Interviewer: What is the target?

Designer: RhaR, the transcriptional activator of the L-rhamnose operon in Gammaproteobacteria. The sequence here may be just one domain of it.

Interviewer: The target reads: MAGLILRKEEFFPSATQAVAVADRYPQNVFAEHTHEFCELVLVWRGNGLHVLNDRPWRITRGDLFYIRAEDKHSYASVNDLVLQNIIYCPERLQLNFDWAGRSLASSARRGSPTGAWAAPYGAGTPGD

And the starting binder, a nanobody, reads: EVQLVESGGGLVQAGGSLRLSCVASGIISSHALLAWYRQPPGNERDWVATIYYGESHYADSVKGRFTVSRDNAKNTLYLQMNSLEPEDTATYYCWDYFRNIWGQGTLVTVSS

Predicted structure:
């Protein structure tokens, strides 16, 4: 992928920290990109068009979704969009990876603007 | 407190060229994510170009015509705009992603 890649060096206070806050107040229009970390995103206020892996979704207050590092996404048509972002590096987490990967993180619905949680890790992209 | 100041805007005929500058009042990290945006009259602010870790990225509408660059020693971000079209008429802003700060903007008007 020849696009913009947000690098973890600038987003985490140190190389050993596995979780950080990267709130956007506001989230501006932002071009398609990928990351070296994952995001758990809550729309705190406003709305905007979120395009995740070429699938557009109008996100609004109360929506909660999950973005893997290699997912590509963008924000467009934003109206006072405020995001609360928890970013994390799975490889830096001190958890039982098999259990946590199956139980906890698999509850997050990737790309969904609602609070619904769906596919387990590694199940691929479960449709809507 | 870092401030961003754009300059270089003006009136230019279609097909012409213009170079915008954005000077920071303080040190900007060499790893900063810096971008140009533009706001056409009566419209929302749109993304134009980004430079990050020496890699440049462009909106489809400006690819091949615009070039973003930076001079770290001068704390300056540039936008070279070639083959300008009336649709490029807008106020151009520079943006520092991590500080979440904007410049005041510089107006570019492209006449036919």
């Amino acid at each position: 992928m020849a696009g913009l890649i947000l690098r973890k060096e600038e987003f985490f206070p140190s190389a050993t920290q596995a979780v950080a806050v990267a709130d956007r107040y506001p989230q501006n229009v932002f071009a398609e990109h990928t990351h070296e970390f994952c995001e758990l995103v809550l729309v705190w206020r406003g709305n905007g068009l979120h395009v995740l892996n070429d699938r557009p979704w109008r996100i609004t207050r109360g929506d909660l979704f999950y973005i893997r590092a290699e997912d590509k996404h963008s924000y467009a048509s934003v109206n006072d969009l405020v995001l609360q972002n928890i970013i994390y590096c799975p490889e830096r987490l001190q958890l039982n990876f098999d259990w946590a990967g199956r139980s906890l993180a698999s509850s997050a619905r990737r790309g969904s603007p609602t609070g619904a949680w769906a596919a387990p890790y590694g199940a691929g992209t479960p449709g809507d | 407190e870092v401030q961003l100041v754009e300059s270089g805007g003006g009136l230019v005929q279609a097909g012409g060229s213009l170079r915008l500058s954005c000077v920071a009042s303080g040190i900007i990290s060499s790893h900063a994510l810096l971008a140009w945006y533009r706001q056409p009259p009566g419209n929302e602010r749109d993304w134009v170009a980004t430079i990050y870790y020496g890699e440049s990225h462009y909106a489809d509408s400006v690819k091949g015509r615009f070039t973003v660059s930076r001079d770290n020693a001068k704390n300056t971000l540039y936008l070279q705009m070639n083959s300008l079209e009336p649709e490029d008429t807008a106020t151009y802003y520079c943006w520092d992603y991590f500080r979440n700060i904007w410049g005041q903007g510089t107006l570019v008007t492209v006449s036919s």

Where does it sit?

Designer: Against the target's loop from Ala2 to Arg7, its helical Glu9, Glu10 and Phe11, and loop residues between Arg24 and Ala31. Numbering is sequential along each chain, not an antibody scheme. Every structure and every shift in binding here is computed, with no measurement to confirm it.

Interviewer: Each candidate is compared with the best so far, the working design. The binder's Tyr53, in CDR2, lies against the target's Arg7 and Glu10 and hydrogen-bonds to Glu9 and Glu10. Does Y53R disrupt association?

Designer: No, association is predicted to improve, and Y53R enters the working design. Arginine forms salt bridges with those glutamates. That apparently outweighs placing a positive charge near the target's Arg7, which loses its salt bridge to the binder's Glu55.

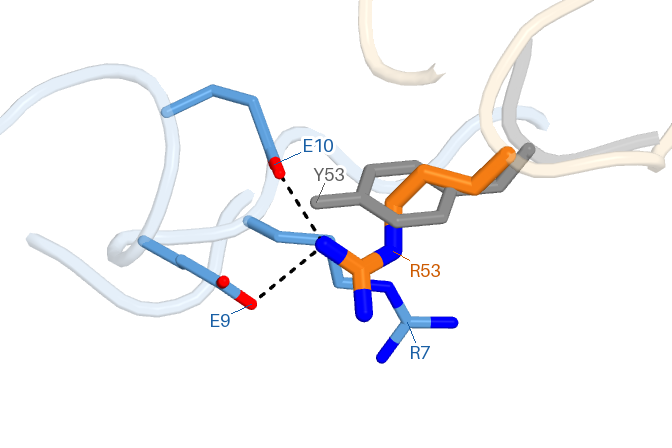
Y53R beside the target's Arg7, Glu9 and Glu10, with the old side chain gray, the new one orange and target residues blue. Throughout, dashed lines are the polar contacts of just the one model drawn; the text counts only contacts that most of the models share.

Interviewer: Now R53Q, replacing the arginine that pairs with the target's Glu9 and Glu10. Favourable or unfavourable?

Designer: Strongly unfavourable, by prediction. Glutamine rests on the target's Arg7 and hydrogen-bonds to Glu10, but a neutral amide seems a poor substitute for the salt bridges.

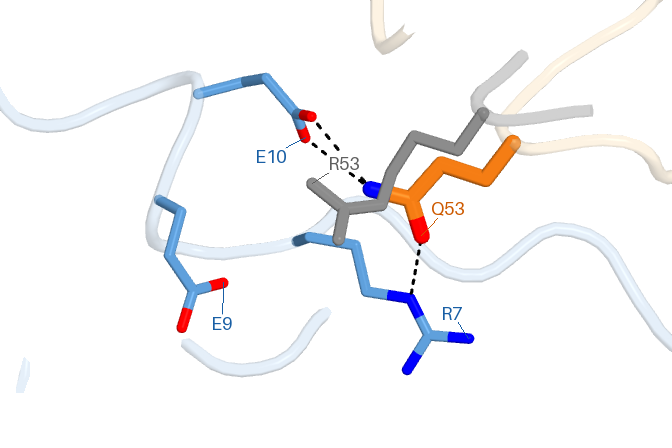
R53Q with the target's Arg7, Glu9 and Glu10.

Interviewer: The binder's Phe98, in CDR3, packs against the target's Glu10 and Phe11. Would you expect F98L to destabilise the complex?

Designer: Yes, I'd expect a less stable complex. Leucine touches the same residues, so the contacts alone don't explain it. A broad, flat ring may simply cover that surface better.

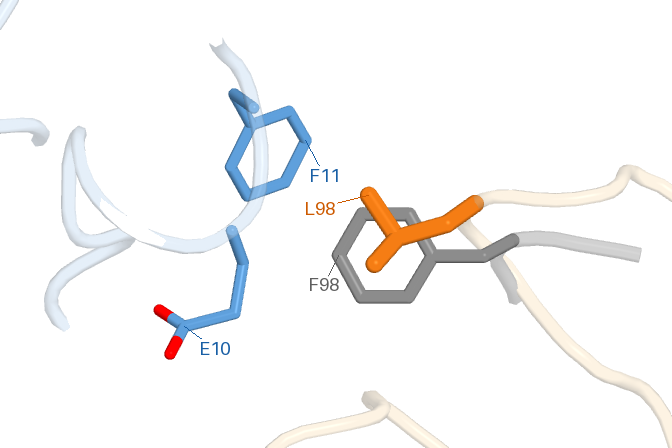
F98L with the target's Glu10 and Phe11.

Interviewer: Asn100, in the binder's CDR3, hydrogen-bonds to the backbone of the target's Tyr25. True or false: N100V makes a weaker binder.

Designer: True, it is predicted to be far weaker, and the candidate has no reliable placement on the target. Valine's side chain cannot hydrogen-bond, and its branching might also reshape the loop, but neither explanation can be checked without a dependable structure.

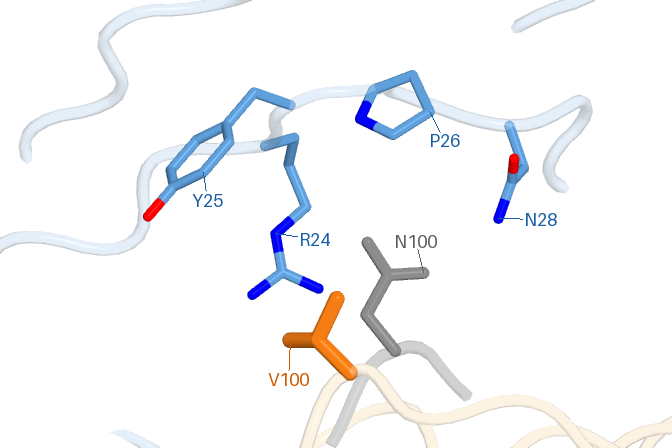
N100V with the target's Arg24, Tyr25, Pro26 and Asn28.

Interviewer: R53M swaps the binder's arginine, salt-bridged to the target's Glu9 and Glu10, for methionine. I'm worried it might wreck binding. Should I be?

Designer: Yes, binding is predicted to worsen sharply. Methionine merely leans on the target's Glu10, and although the binder's Glu55 pairs with Arg7 again, that doesn't compensate. Length without charge appears insufficient.

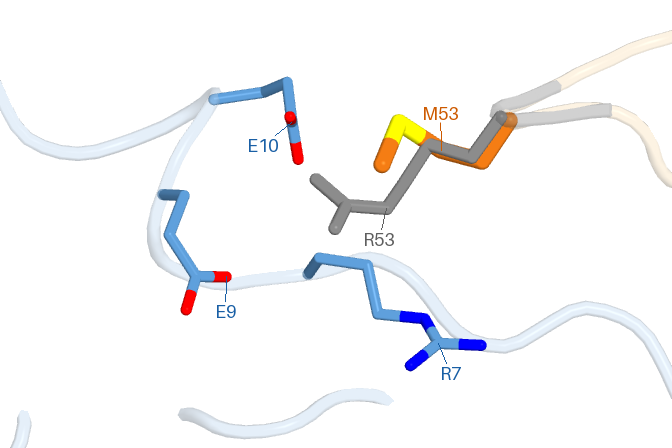
R53M with the target's Arg7, Glu9 and Glu10.

Interviewer: The binder's Trp95, in CDR3, rests on the target's Phe30. Is W95E likely to be harmful?

Designer: No, it is predicted to be neutral, so the working design keeps tryptophan. Glutamate only grazes the target's Arg24 and Asn28, while the binder's Glu44 gains contact with the target's Ser77. The tryptophan may contribute less than its size suggests, or its loss may be offset.

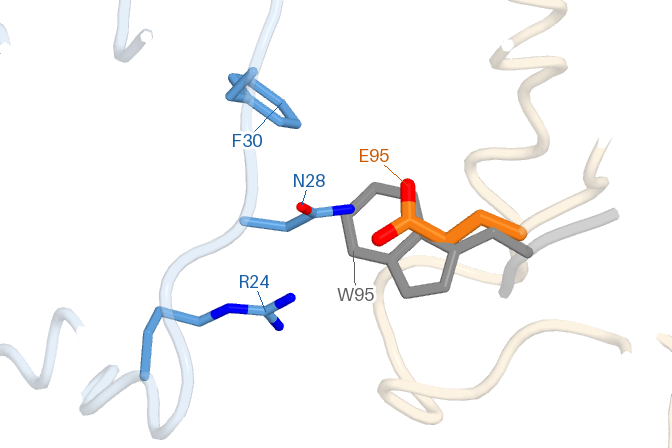
W95E with the target's Arg24, Asn28 and Phe30.

Interviewer: Tyr52, in the binder's CDR2, packs against the target's Leu4, Leu6, Arg7 and Glu10, and hydrogen-bonds to Glu10 and the Arg7 backbone. Does Y52F disrupt association?

Designer: Yes, the predicted disruption is severe, leaving no trustworthy bound arrangement. Phenylalanine lacks only the hydroxyl, which suggests that this group's hydrogen bonding helps anchor the binder.

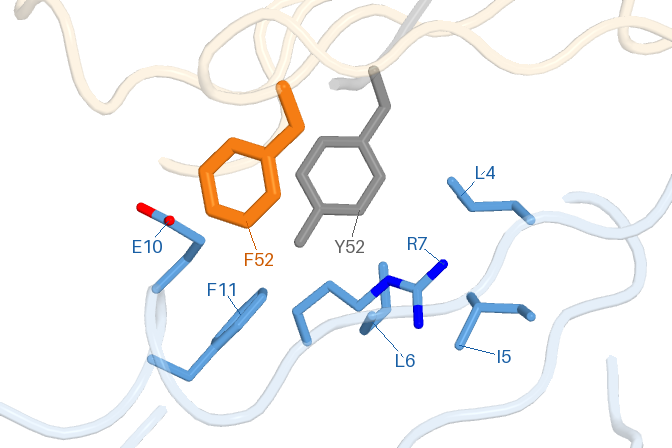
Y52F with the target's Leu4, Leu6, Arg7, Glu10 and Phe11.

Interviewer: The binder's His31, in CDR1, touches and hydrogen-bonds to the target's Glu10. Is H31R favourable or unfavourable?

Designer: Favourable in the prediction, and it joins Y53R in the working design. Arginine still lies against the target's Glu10 and forms salt bridges with it and Glu9. Being longer than histidine and reliably charged, it probably suits that acidic patch better.

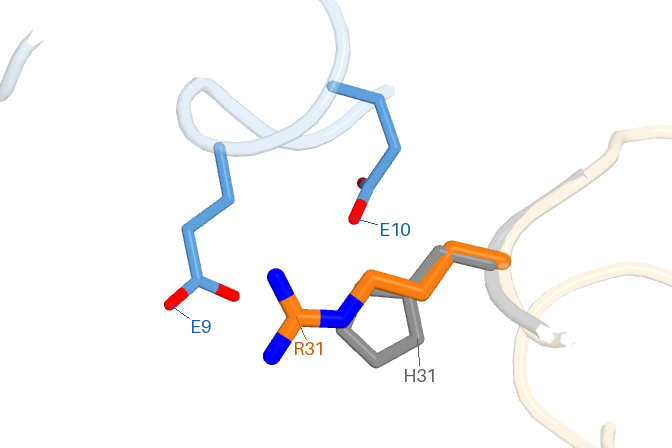
H31R with the target's Glu9 and Glu10.

Interviewer: With that in place, the binder's Phe98 still sits on the target's Glu10 and Phe11. Would you expect F98L to destabilise this complex?

Designer: Yes, a large loss of stability is predicted. Leucine reaches only the target's Phe11, and the binder's Trp95 loses a contact with the target's Asn28. The smaller side chain seems to leave this patch underfilled.

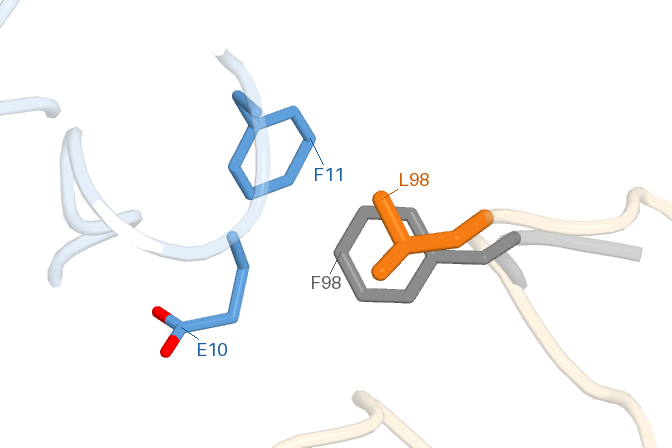
F98L in the design carrying H31R, with the target's Glu10 and Phe11.

Interviewer: His57, in the binder's CDR2, lies against the target's Gly3 and Leu4. True or false: H57V weakens binding.

Designer: False, predicted binding barely shifts, and histidine stays. Valine covers the same residues, so modest packing may be all this spot needs. The binder's Arg53 stops packing against the target's Glu10, and Trp95 leaves the target's Asn28, at no evident net cost.

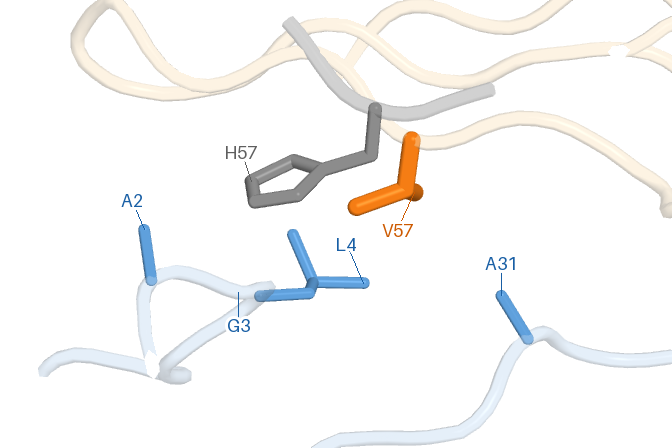
H57V with the target's Ala2, Gly3, Leu4 and Ala31.

Interviewer: The binder's Tyr97, in CDR3, packs against the target's Phe11, Arg24 and Phe30, and its backbone hydrogen-bonds to Arg24. Should I worry about Y97E?

Designer: Yes, binding is predicted to fall steeply. Glutamate forms a salt bridge with the target's Arg24, and the binder's Tyr37 picks up the target's Asn28, but the ring's packing is gone. Contact with the phenylalanines probably matters more than the charge pair.

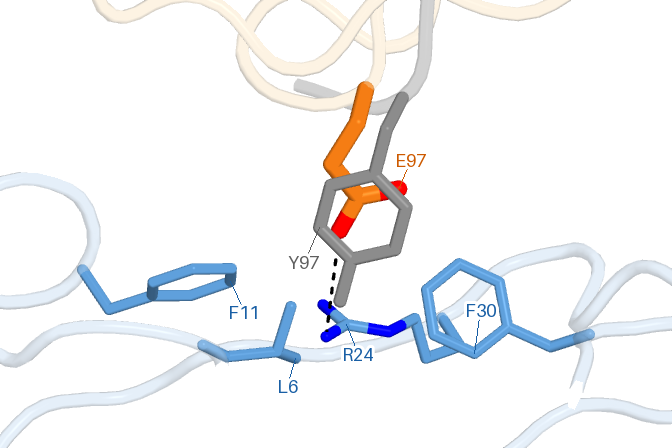
Y97E with the target's Leu6, Phe11, Arg24 and Phe30.

Interviewer: Thr50, in the binder's CDR2, just brushes the target's Leu4. Is T50M likely to be harmful?

Designer: No, it is predicted to be beneficial, and the working design takes it on. Methionine reaches the target's Phe30 and Ala31, and the binder's Trp47 now meets Phe30 too. This added nonpolar packing seems to outweigh the losses: the binder's Arg53 no longer packs against Glu10, nor Trp95 against Asn28, and Tyr97 drops its backbone hydrogen bond to Arg24.

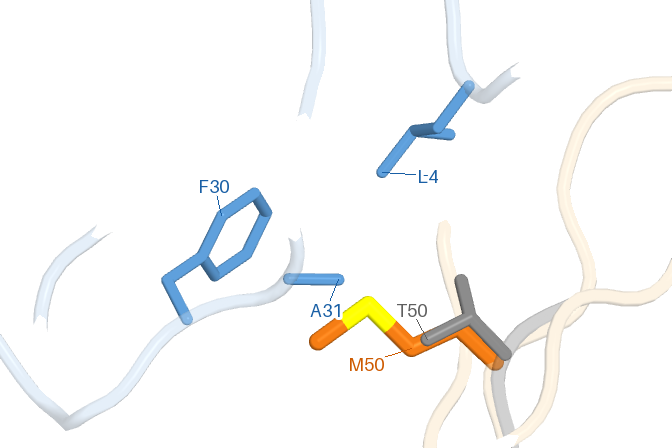
T50M with the target's Leu4, Phe30 and Ala31.

Interviewer: In this new setting, the binder's Tyr97 still lies against the target's Phe11, Arg24 and Phe30. Does Y97E disrupt association here?

Designer: Yes, association is again predicted to suffer, though less drastically. Glutamate pairs with the target's Arg24, and the binder's Leu33 gains contact with the target's Leu4 and Phe30. Even together, these apparently cannot replace the ring.

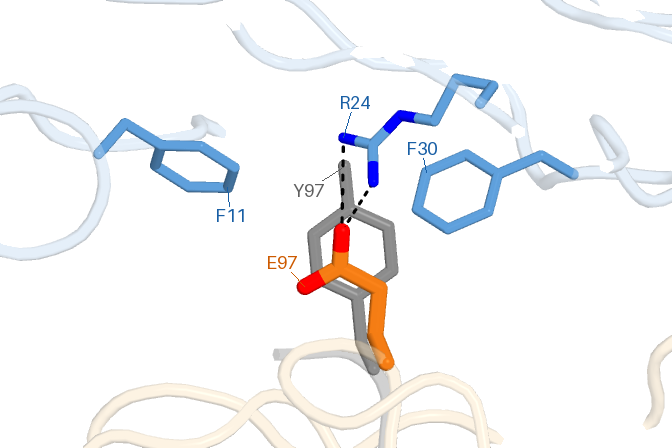
Y97E in the design carrying T50M, with the target's Phe11, Arg24 and Phe30.

Interviewer: And F98L on this working design, where the binder's phenylalanine still contacts the target's Glu10 and Phe11: favourable or unfavourable?

Designer: Unfavourable, the prediction says. Leucine keeps both neighbours, so the contacts give no clear cause. Its poorer showing in every setting suggests a preference for the aromatic ring.

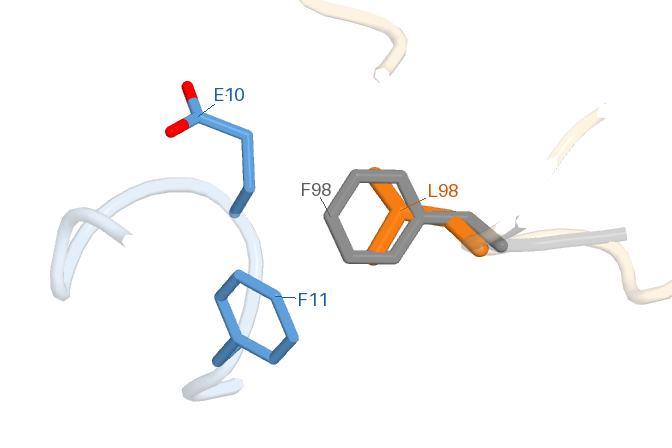
F98L in the design carrying T50M, with the target's Glu10 and Phe11.

Interviewer: The binder's Ser56, in CDR2, has no lasting contact with the target. Would you expect S56I to destabilise the complex?

Designer: No, predicted stability stays about the same, and serine remains. Isoleucine doesn't engage the target either, which probably explains it. The binder's Tyr97 gains a hydrogen bond to the target's Arg24, without evident benefit.

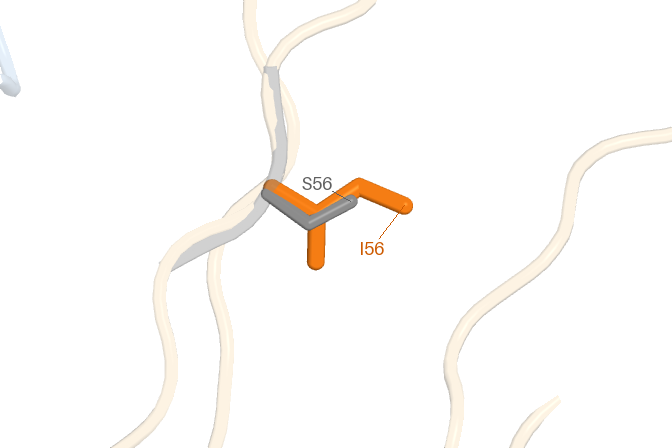
S56I, with no target residue close enough to be drawn.

Interviewer: Back to the binder's Tyr52, set against the target's Leu4, Leu6, Arg7 and Glu10, with hydrogen bonds to Glu10 and the Arg7 backbone. True or false: Y52G weakens binding.

Designer: True, predicted binding is far weaker, and no convincing complex emerges. Glycine removes ring and hydroxyl together, presumably giving up the packing as well as the polar anchor.

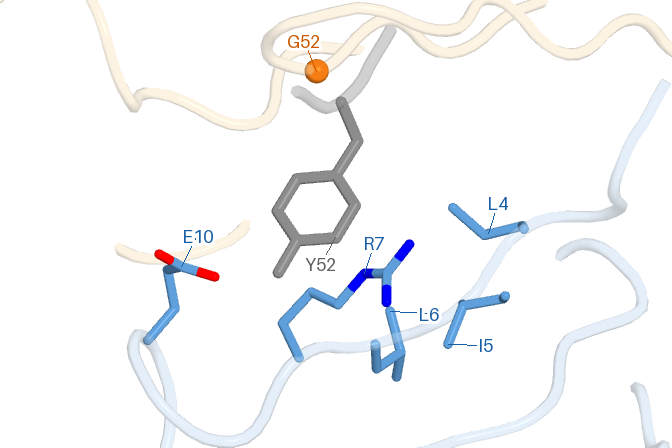
Y52G laid onto the earlier design's pose, with the target's Leu4, Ile5, Leu6, Arg7 and Glu10.

Interviewer: The binder's Arg53 touches the target's Arg7 and pairs with Glu9 and Glu10, as Arg31 now also does with the glutamates. Should R53Q worry me here?

Designer: Yes, binding is predicted to worsen, though less than before. Glutamine lies against the target's Arg7 and hydrogen-bonds to it and Glu10, but makes no salt bridge. The binder's Arg31 may cushion the loss, although Met50 has also arrived since the earlier comparison.

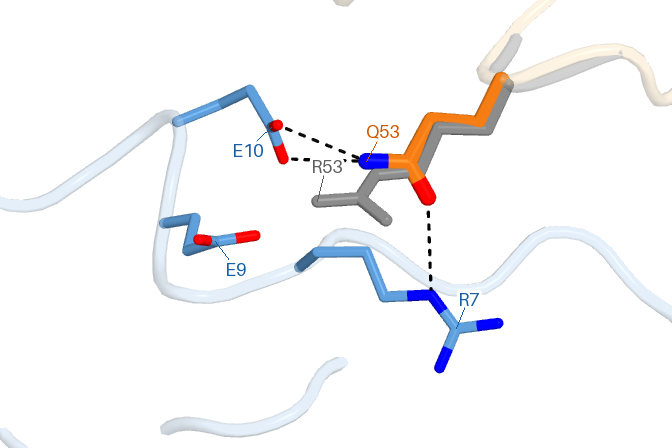
R53Q in the design carrying H31R and T50M, with the target's Arg7, Glu9 and Glu10.

Interviewer: The binder's Tyr52 still has its packing along the target's Leu4, Leu6, Arg7 and Glu10, and its hydrogen bonds to the latter two. Is Y52F likely to be harmful in this design?

Designer: Yes, it is predicted to be very harmful. This time the complex can be modelled: phenylalanine keeps all that packing but loses the hydrogen bonds. The binder's Arg31 and Arg53 gain packing against the target's Glu9 and Glu10 respectively, while Trp47 loses the target's Phe30. With the ring still seated, the missing hydroxyl is the likeliest cause.

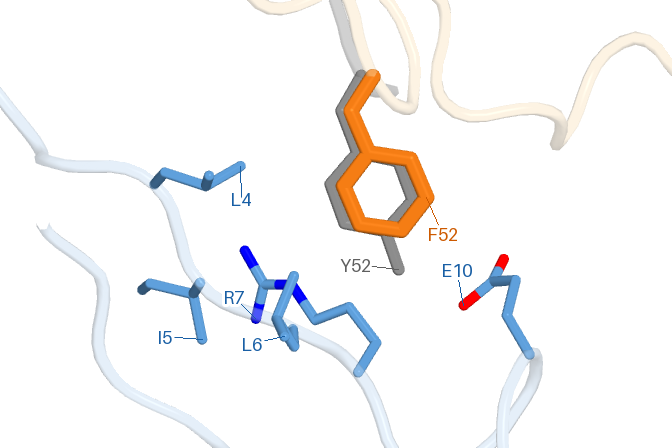
Y52F in the design carrying H31R and T50M, with the target's Leu4, Ile5, Leu6, Arg7 and Glu10.

Interviewer: Which design comes out best overall?

Designer: The one carrying the mutations H31R, T50M and Y53R. It is predicted to bind far better than the start, with a confidently modelled interface. Its sequence is: EVQLVESGGGLVQAGGSLRLSCVASGIISSRALLAWYRQPPGNERDWVAMIYRGESHYADSVKGRFTVSRDNAKNTLYLQMNSLEPEDTATYYCWDYFRNIWGQGTLVTVSS

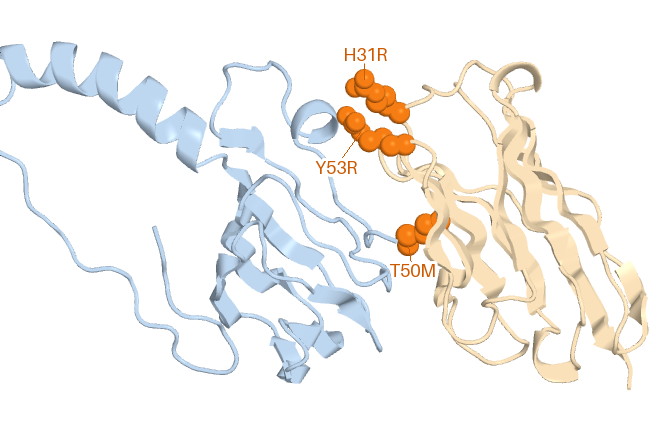
The whole final complex, with the target pale blue, the binder pale orange and the side chains that differ from the start as orange spheres.

Interviewer: So what does this target want from a binder?

Designer: The predictions favour positive charge facing its Glu9 and Glu10, supplied by arginines at binder positions 31 and 53. They favour tyrosine at 52, with its ring along the target's Leu4 to Arg7 and its hydroxyl free to hydrogen-bond. They also favour a long nonpolar side chain at 50, reaching the target's Phe30 and Ala31, and aromatic rings at 97 and 98 around its Phe11. Asparagine at 100 looks worth keeping, though the reason is less certain, while binder positions 56, 57 and 95 tolerate the substitutions tried.

They argue against neutralising Arg53, stripping the hydroxyl or ring from Tyr52, shrinking Phe98 to leucine, putting valine at 100, or trading Tyr97's packing for a salt bridge.